Designing a minibinder for integration host factor

The target is the actinobacterial type of integration host factor, from the Terrabacteria group.

Target sequence: MPAPTMTPEQRQAALDKAREVRSKRSELTKKIQMDVKKPVDVLKHVDDPIVGRMKVKTFINAVPGYGKVKAEKLMDELGIQESRRLQGLGSRQMEGLKNALK

Starting binder: MARRRWRRARSRRDLEDLYYVMAVLEVLRRKVRRSKKRRSRRARRIRRTIEEMLRYVRRGYVNPAAPDEVEDLRDEL

In silico complex, binder last:
């Protein structure tokens, strides 16, 4: 069955949604960086795609005090692959992350 | 997530995901083709991945990993 043709309106709506998701994720990152939102509180919402689809590396790098080296070290200690997203963490990995970021 | 997880779109939610992935891929394809580094190994790999995914979505297929993959490609560009 051929794919449905995407109208210019459907194309624009899809691009608008993509921009909105990216904007919301960037705003969340800034709130973590500014210590407005605590990392462990954000981790409570991994069922929300804005949070759950965020790269673990990006998330940790947003935490005050966590530069690139420290973030990579934490991920290595917890056995978390570089490309892993928050929604993909196992329970043990999630608990380790929460404990490290308290 | 494996690329062999492509399946036929059936629901309204599937169609929304399909349009999202298709629209972003088309933007990224254009960006890669206009890049000054379009002939680099990295750019050629990204273009091939985009074209592969487009073949699936244009045939009406969706993949749960595809939205994440297009965001990874965008980040590489």

Every structure and binding effect described here is a computed prediction, not a measurement.

1. What happens when the binder takes Y20W in helix 1 and E71W in helix 3? Result: Predicted affinity decreases sharply. Y20 rested against target A18 and E71 grazed target R22, but the variant has no reliable pose. Two tryptophans may be too bulky here.

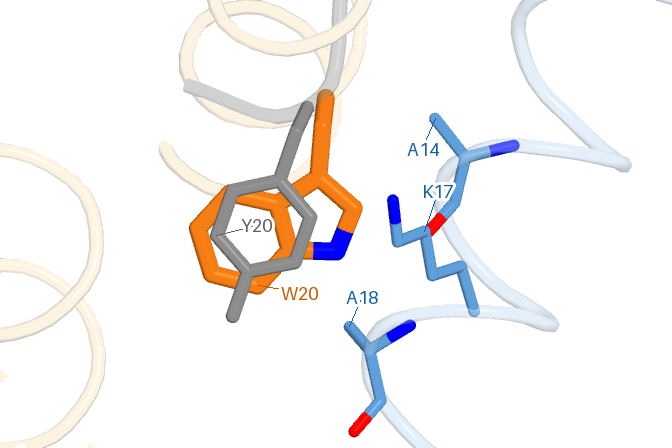
Y20W beside target A14, K17 and A18, with the old side chain gray, the new one orange and target residues blue. Throughout, dashed lines are the polar contacts of just the one model drawn; the text goes by what most predictions agree on, which may be fewer bonds.

2. How does the binder fare with R8V in a loop and A23K in helix 1? Result: It underperforms badly in silico. R8 had no lasting contact, whereas A23 nestled against target M6 and L15. No convincing pose emerges, perhaps because a long, charged lysine suits that greasy spot poorly.

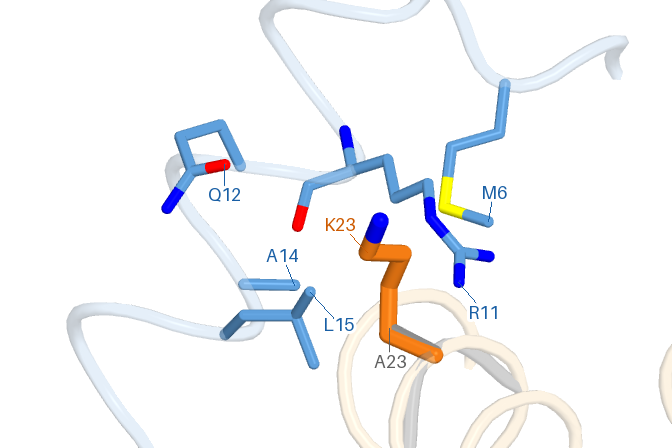
A23K laid onto the earlier pose, with target M6, R11, Q12, A14 and L15.

3. What about R58Y in binder helix 2, with P67S and D72H in helix 3? Result: The trio is predicted to be very harmful. R58 and P67 only brushed the target, but D72 formed salt bridges with target K55 and R85. Losing that acid could explain why the variant finds no dependable pose.

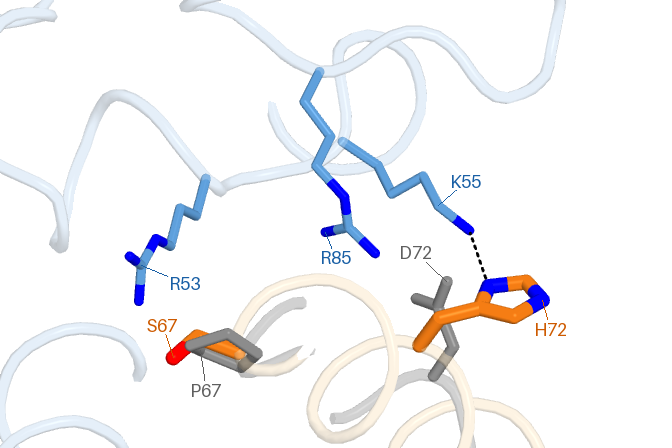
D72H and P67S near target R53, K55 and R85.

4. Suppose the binder takes Y20I and V32L in helix 1, and E71I in helix 3? Result: This variant far outperforms the start in silico, and all three mutations are kept. I20 lies against target A14 and K17 instead of A18, while I71 covers target A18, V21 and R22. L32, like the valine, makes no lasting contact. Binder D68 trades target R85 for R25, and binder E69 and D75 gain salt bridges to target R85 and R22, respectively. Isoleucines plausibly fit this helical face where tryptophans could not, though no mutation is tested alone.

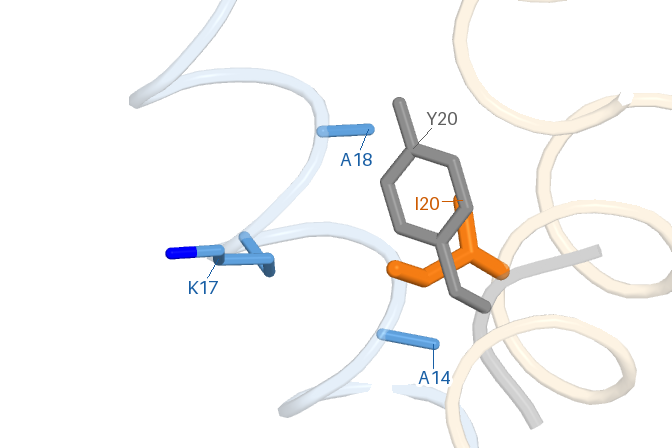
Y20I beside target A14, K17 and A18.

5. Do R58W and R59K in binder helix 2 matter? Result: They are predicted to be harmless but no help, and are dropped. Position 58 keeps its hydrogen bond to target A3, which joins backbone to backbone and so needs no particular side chain. Position 59 still only skims the start of the target chain.

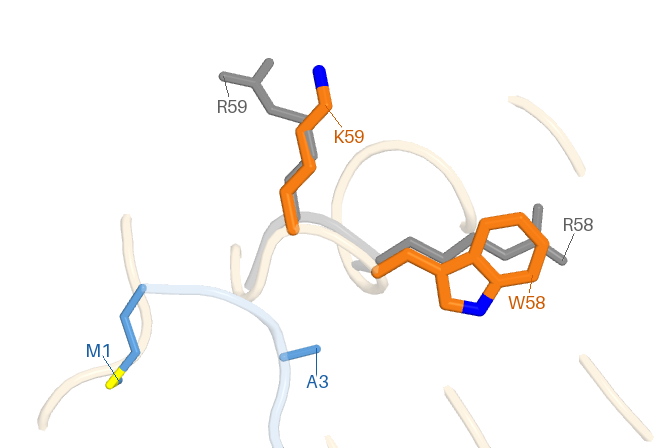
R58W and R59K with target M1 and A3.

6. What follows from E26L in binder helix 1 and R59H in helix 2? Result: Predicted affinity decreases steeply, and no trustworthy pose remains. E26 formed a salt bridge with target R11, which leucine cannot do. That seems the likelier cause, since R59 hardly reached target M1 and A3.

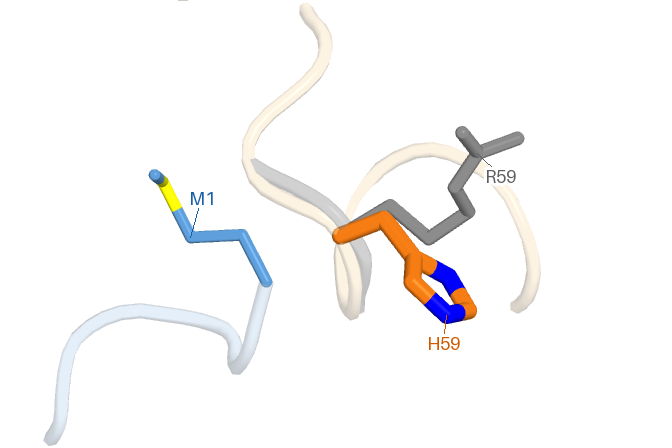
R59H laid onto the earlier pose, near target M1.

7. How do binder mutations R8F in the loop, R13Q in helix 1 and D72S in helix 3 play out? Result: The variant heavily underperforms the best design so far in silico. F8 settles against target M1, and Q13 removes a positive charge near target R53. However, S72 loses the salt bridge to target R85, and binder R74 comes away from target R22. As in variant 3, the missing acid is a suspect.

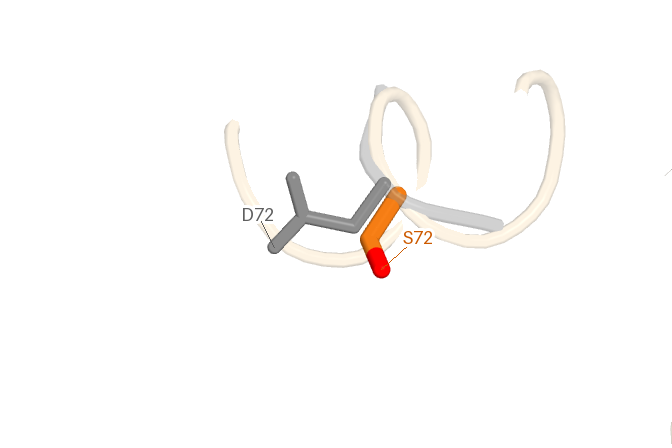
D72S, with the old binder laid onto the new pose and no target residue close enough to draw.

8. What if the binder takes M1A at its tip and Y19V in helix 1? Result: A large loss of affinity is predicted, with no credible pose. Binder M1 had no lasting contact, but Y19 lay across target P4, M6 and Q10. Valine is probably too short to replace that ring.

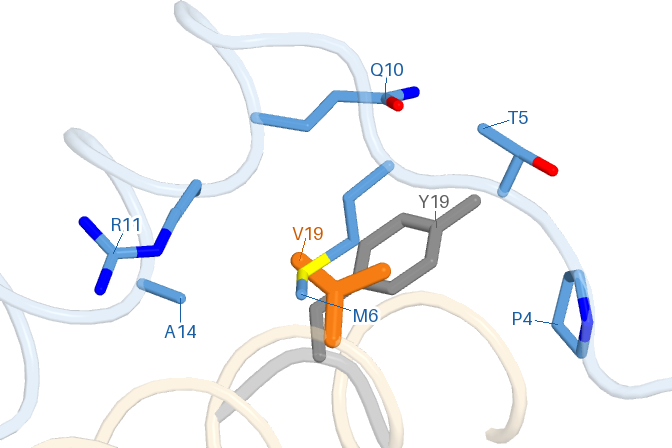
Y19V laid onto the earlier pose, with target P4, T5, M6, Q10, R11 and A14.

9. Where do Y56F in binder helix 2 and R74L in helix 3 lead? Result: The pair is predicted to be helpful, and both are carried forward. Position 56 has no stable target contact either way. R74 held its positive charge against target R22, and leucine keeps the contact without the charge, which likely relieves repulsion.

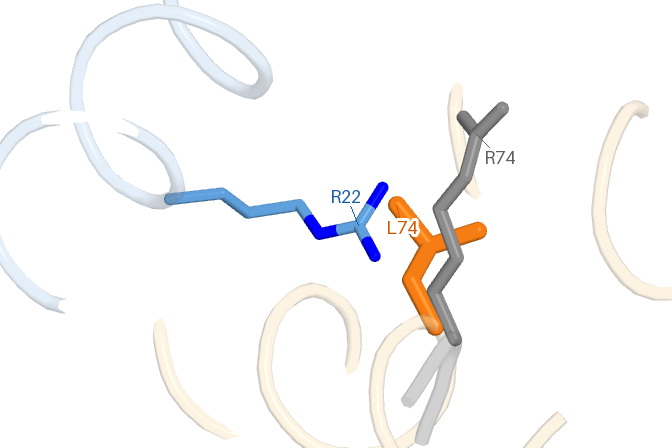
R74L beside target R22.

10. What is the effect of R13F in binder helix 1 with I71L in helix 3? Result: Predicted affinity decreases greatly. F13 removes a like charge near target R53 but makes no lasting contact, and L71 meets target A18, V21 and R22 just as isoleucine did. The contacts do not explain the drop.

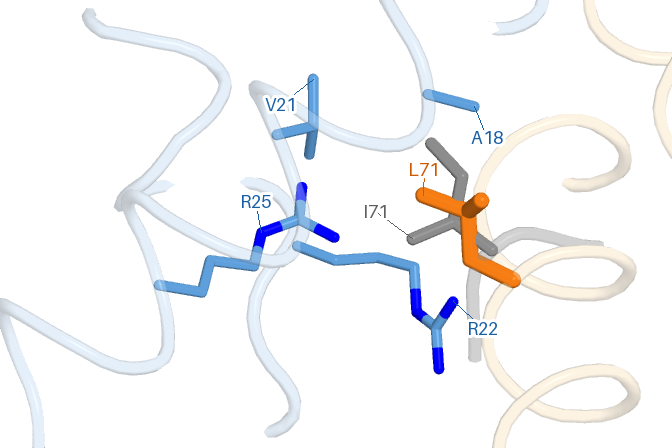
I71L with target A18, V21, R22 and R25.

11. How about A9I in the binder's loop and L18Y in helix 1? Result: Predicted affinity increases, and both mutations stay. A9 only grazed target M1 and L18 had no regular partner, but I9 and Y18 both press on target P4. Proline's ring is a good surface for aliphatic and aromatic side chains, so the gain may come from enclosing it.

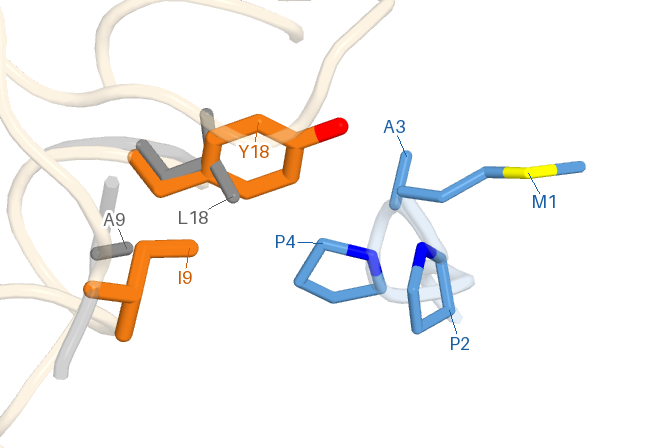
L18Y and A9I with target M1, P2, A3 and P4.

12. What do M22K and L25A do in binder helix 1? Result: The variant is level with the best design so far in silico and is set aside. K22 still leans on target M6, presumably through its hydrocarbon stem, and position 25 remains without a partner. New contacts elsewhere, including a hydrogen bond from binder Y19 to the backbone of target T5, bring no net gain.

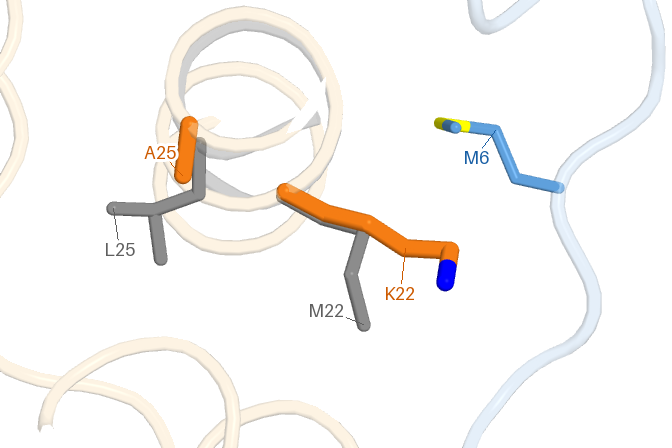
M22K and L25A with target M6.

13. Does anything change with R42K in binder helix 2 and L74A in helix 3? Result: Predicted affinity holds steady, and neither is kept. Position 42 makes no lasting contact. A74 still touches target R22 and adds a backbone hydrogen bond to it, suggesting that shedding arginine mattered more here than leucine's size.

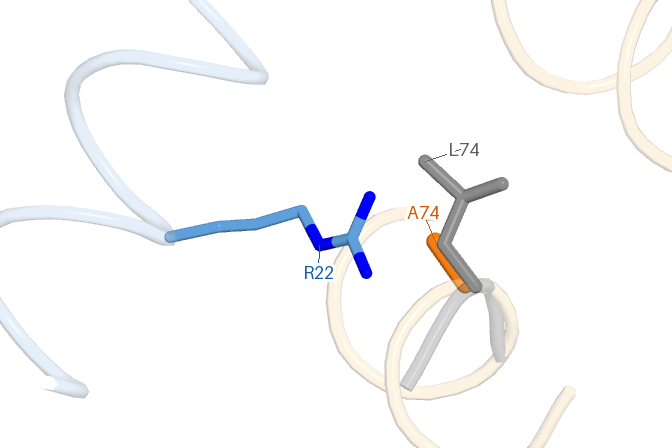
L74A beside target R22.

14. How does the binder respond to R59Y in helix 2 and D75N in helix 3? Result: The mutations are predicted to be neutral and are not adopted. Y59, like the arginine, just brushes target M1 and A3. N75 replaces the salt bridge to target R22 with a hydrogen bond, which apparently serves about as well.

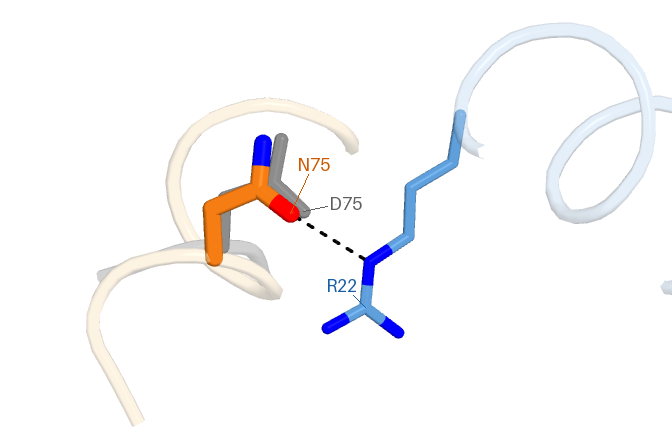
D75N beside target R22.

15. What comes of R4K in the binder's loop and R12E in helix 1? Result: Predicted affinity is about the same, so the best design so far stands. Neither position engages the target steadily before or after, which may be why even a charge reversal is tolerated.

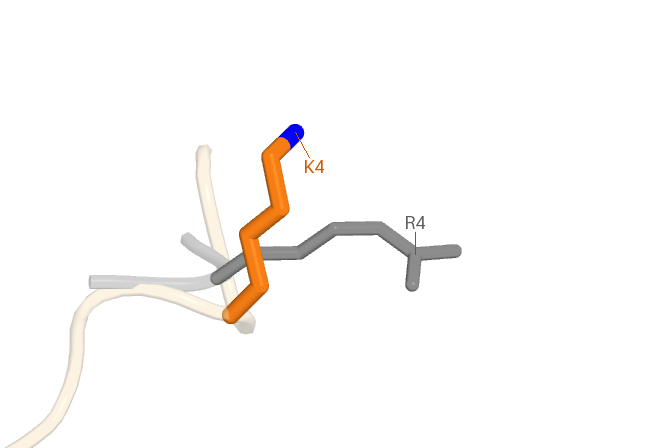
R4K, with no target residue close enough to draw.

16. What happens with Y18M and A23D in binder helix 1, plus I71L in helix 3? Result: The combination is predicted to be severely harmful and yields no reliable pose. Y18 had rested on target P4, A23 on target M6 and L15, and I71 on target A18, V21 and R22. A charge at 23 and leucine at 71 each appeared in an earlier large loss, so the blame cannot be assigned.

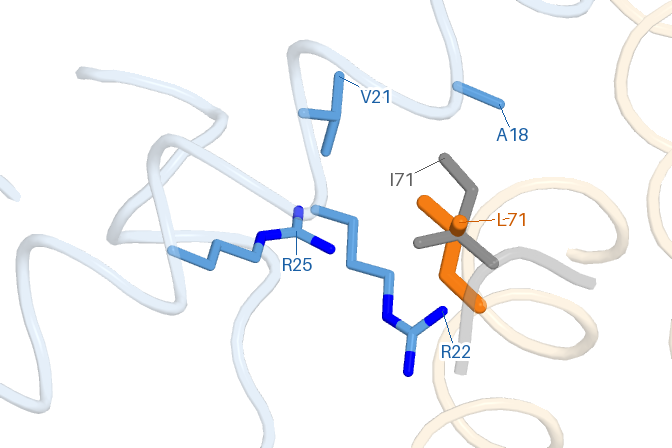
I71L with target A18, V21, R22 and R25.

The best design overall is variant 11, which far outperforms the start in silico and carries A9I, L18Y, Y20I, V32L, Y56F, E71I and R74L.

Final binder: MARRRWRRIRSRRDLEDYYIVMAVLEVLRRKLRRSKKRRSRRARRIRRTIEEMLRFVRRGYVNPAAPDEVIDLLDEL

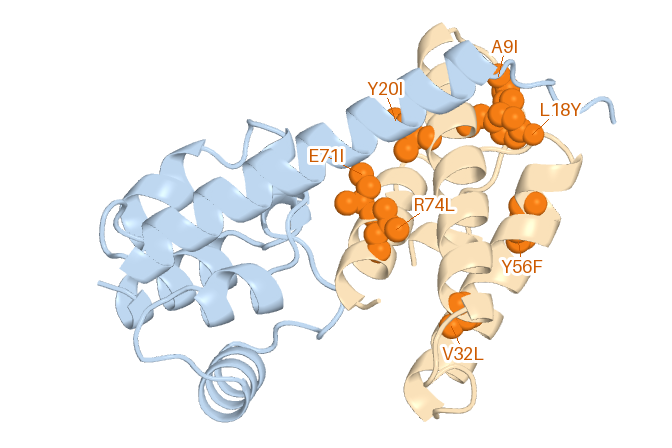
The final complex, with the target pale blue, the binder pale orange and side chains that differ from the start as orange spheres.

What does this target want from a binder? The predictions favor nonpolar cover for the start of its chain: binder I9, L15 and Y18 around target P4, an aromatic Y19 on target M6 and Q10, and a small A23 against target M6 and L15. Along the target's helix, they favor isoleucine at binder 20, facing A14 and K17, and at 71, facing A18, V21 and R22.

The target's basic residues call for acids in binder helix 3: D68 for R25 and R53, E69 for R85, and D72 for K55 and R85. Beside target R22, binder 74 does well with leucine or alanine, and 75 with aspartate or asparagine.

The changes to avoid, all seen only alongside other mutations, are tryptophans at binder 20 and 71, leucine at 71, a charge at 23, shrinking Y19, replacing R13, and removing the acid at 26 or 72.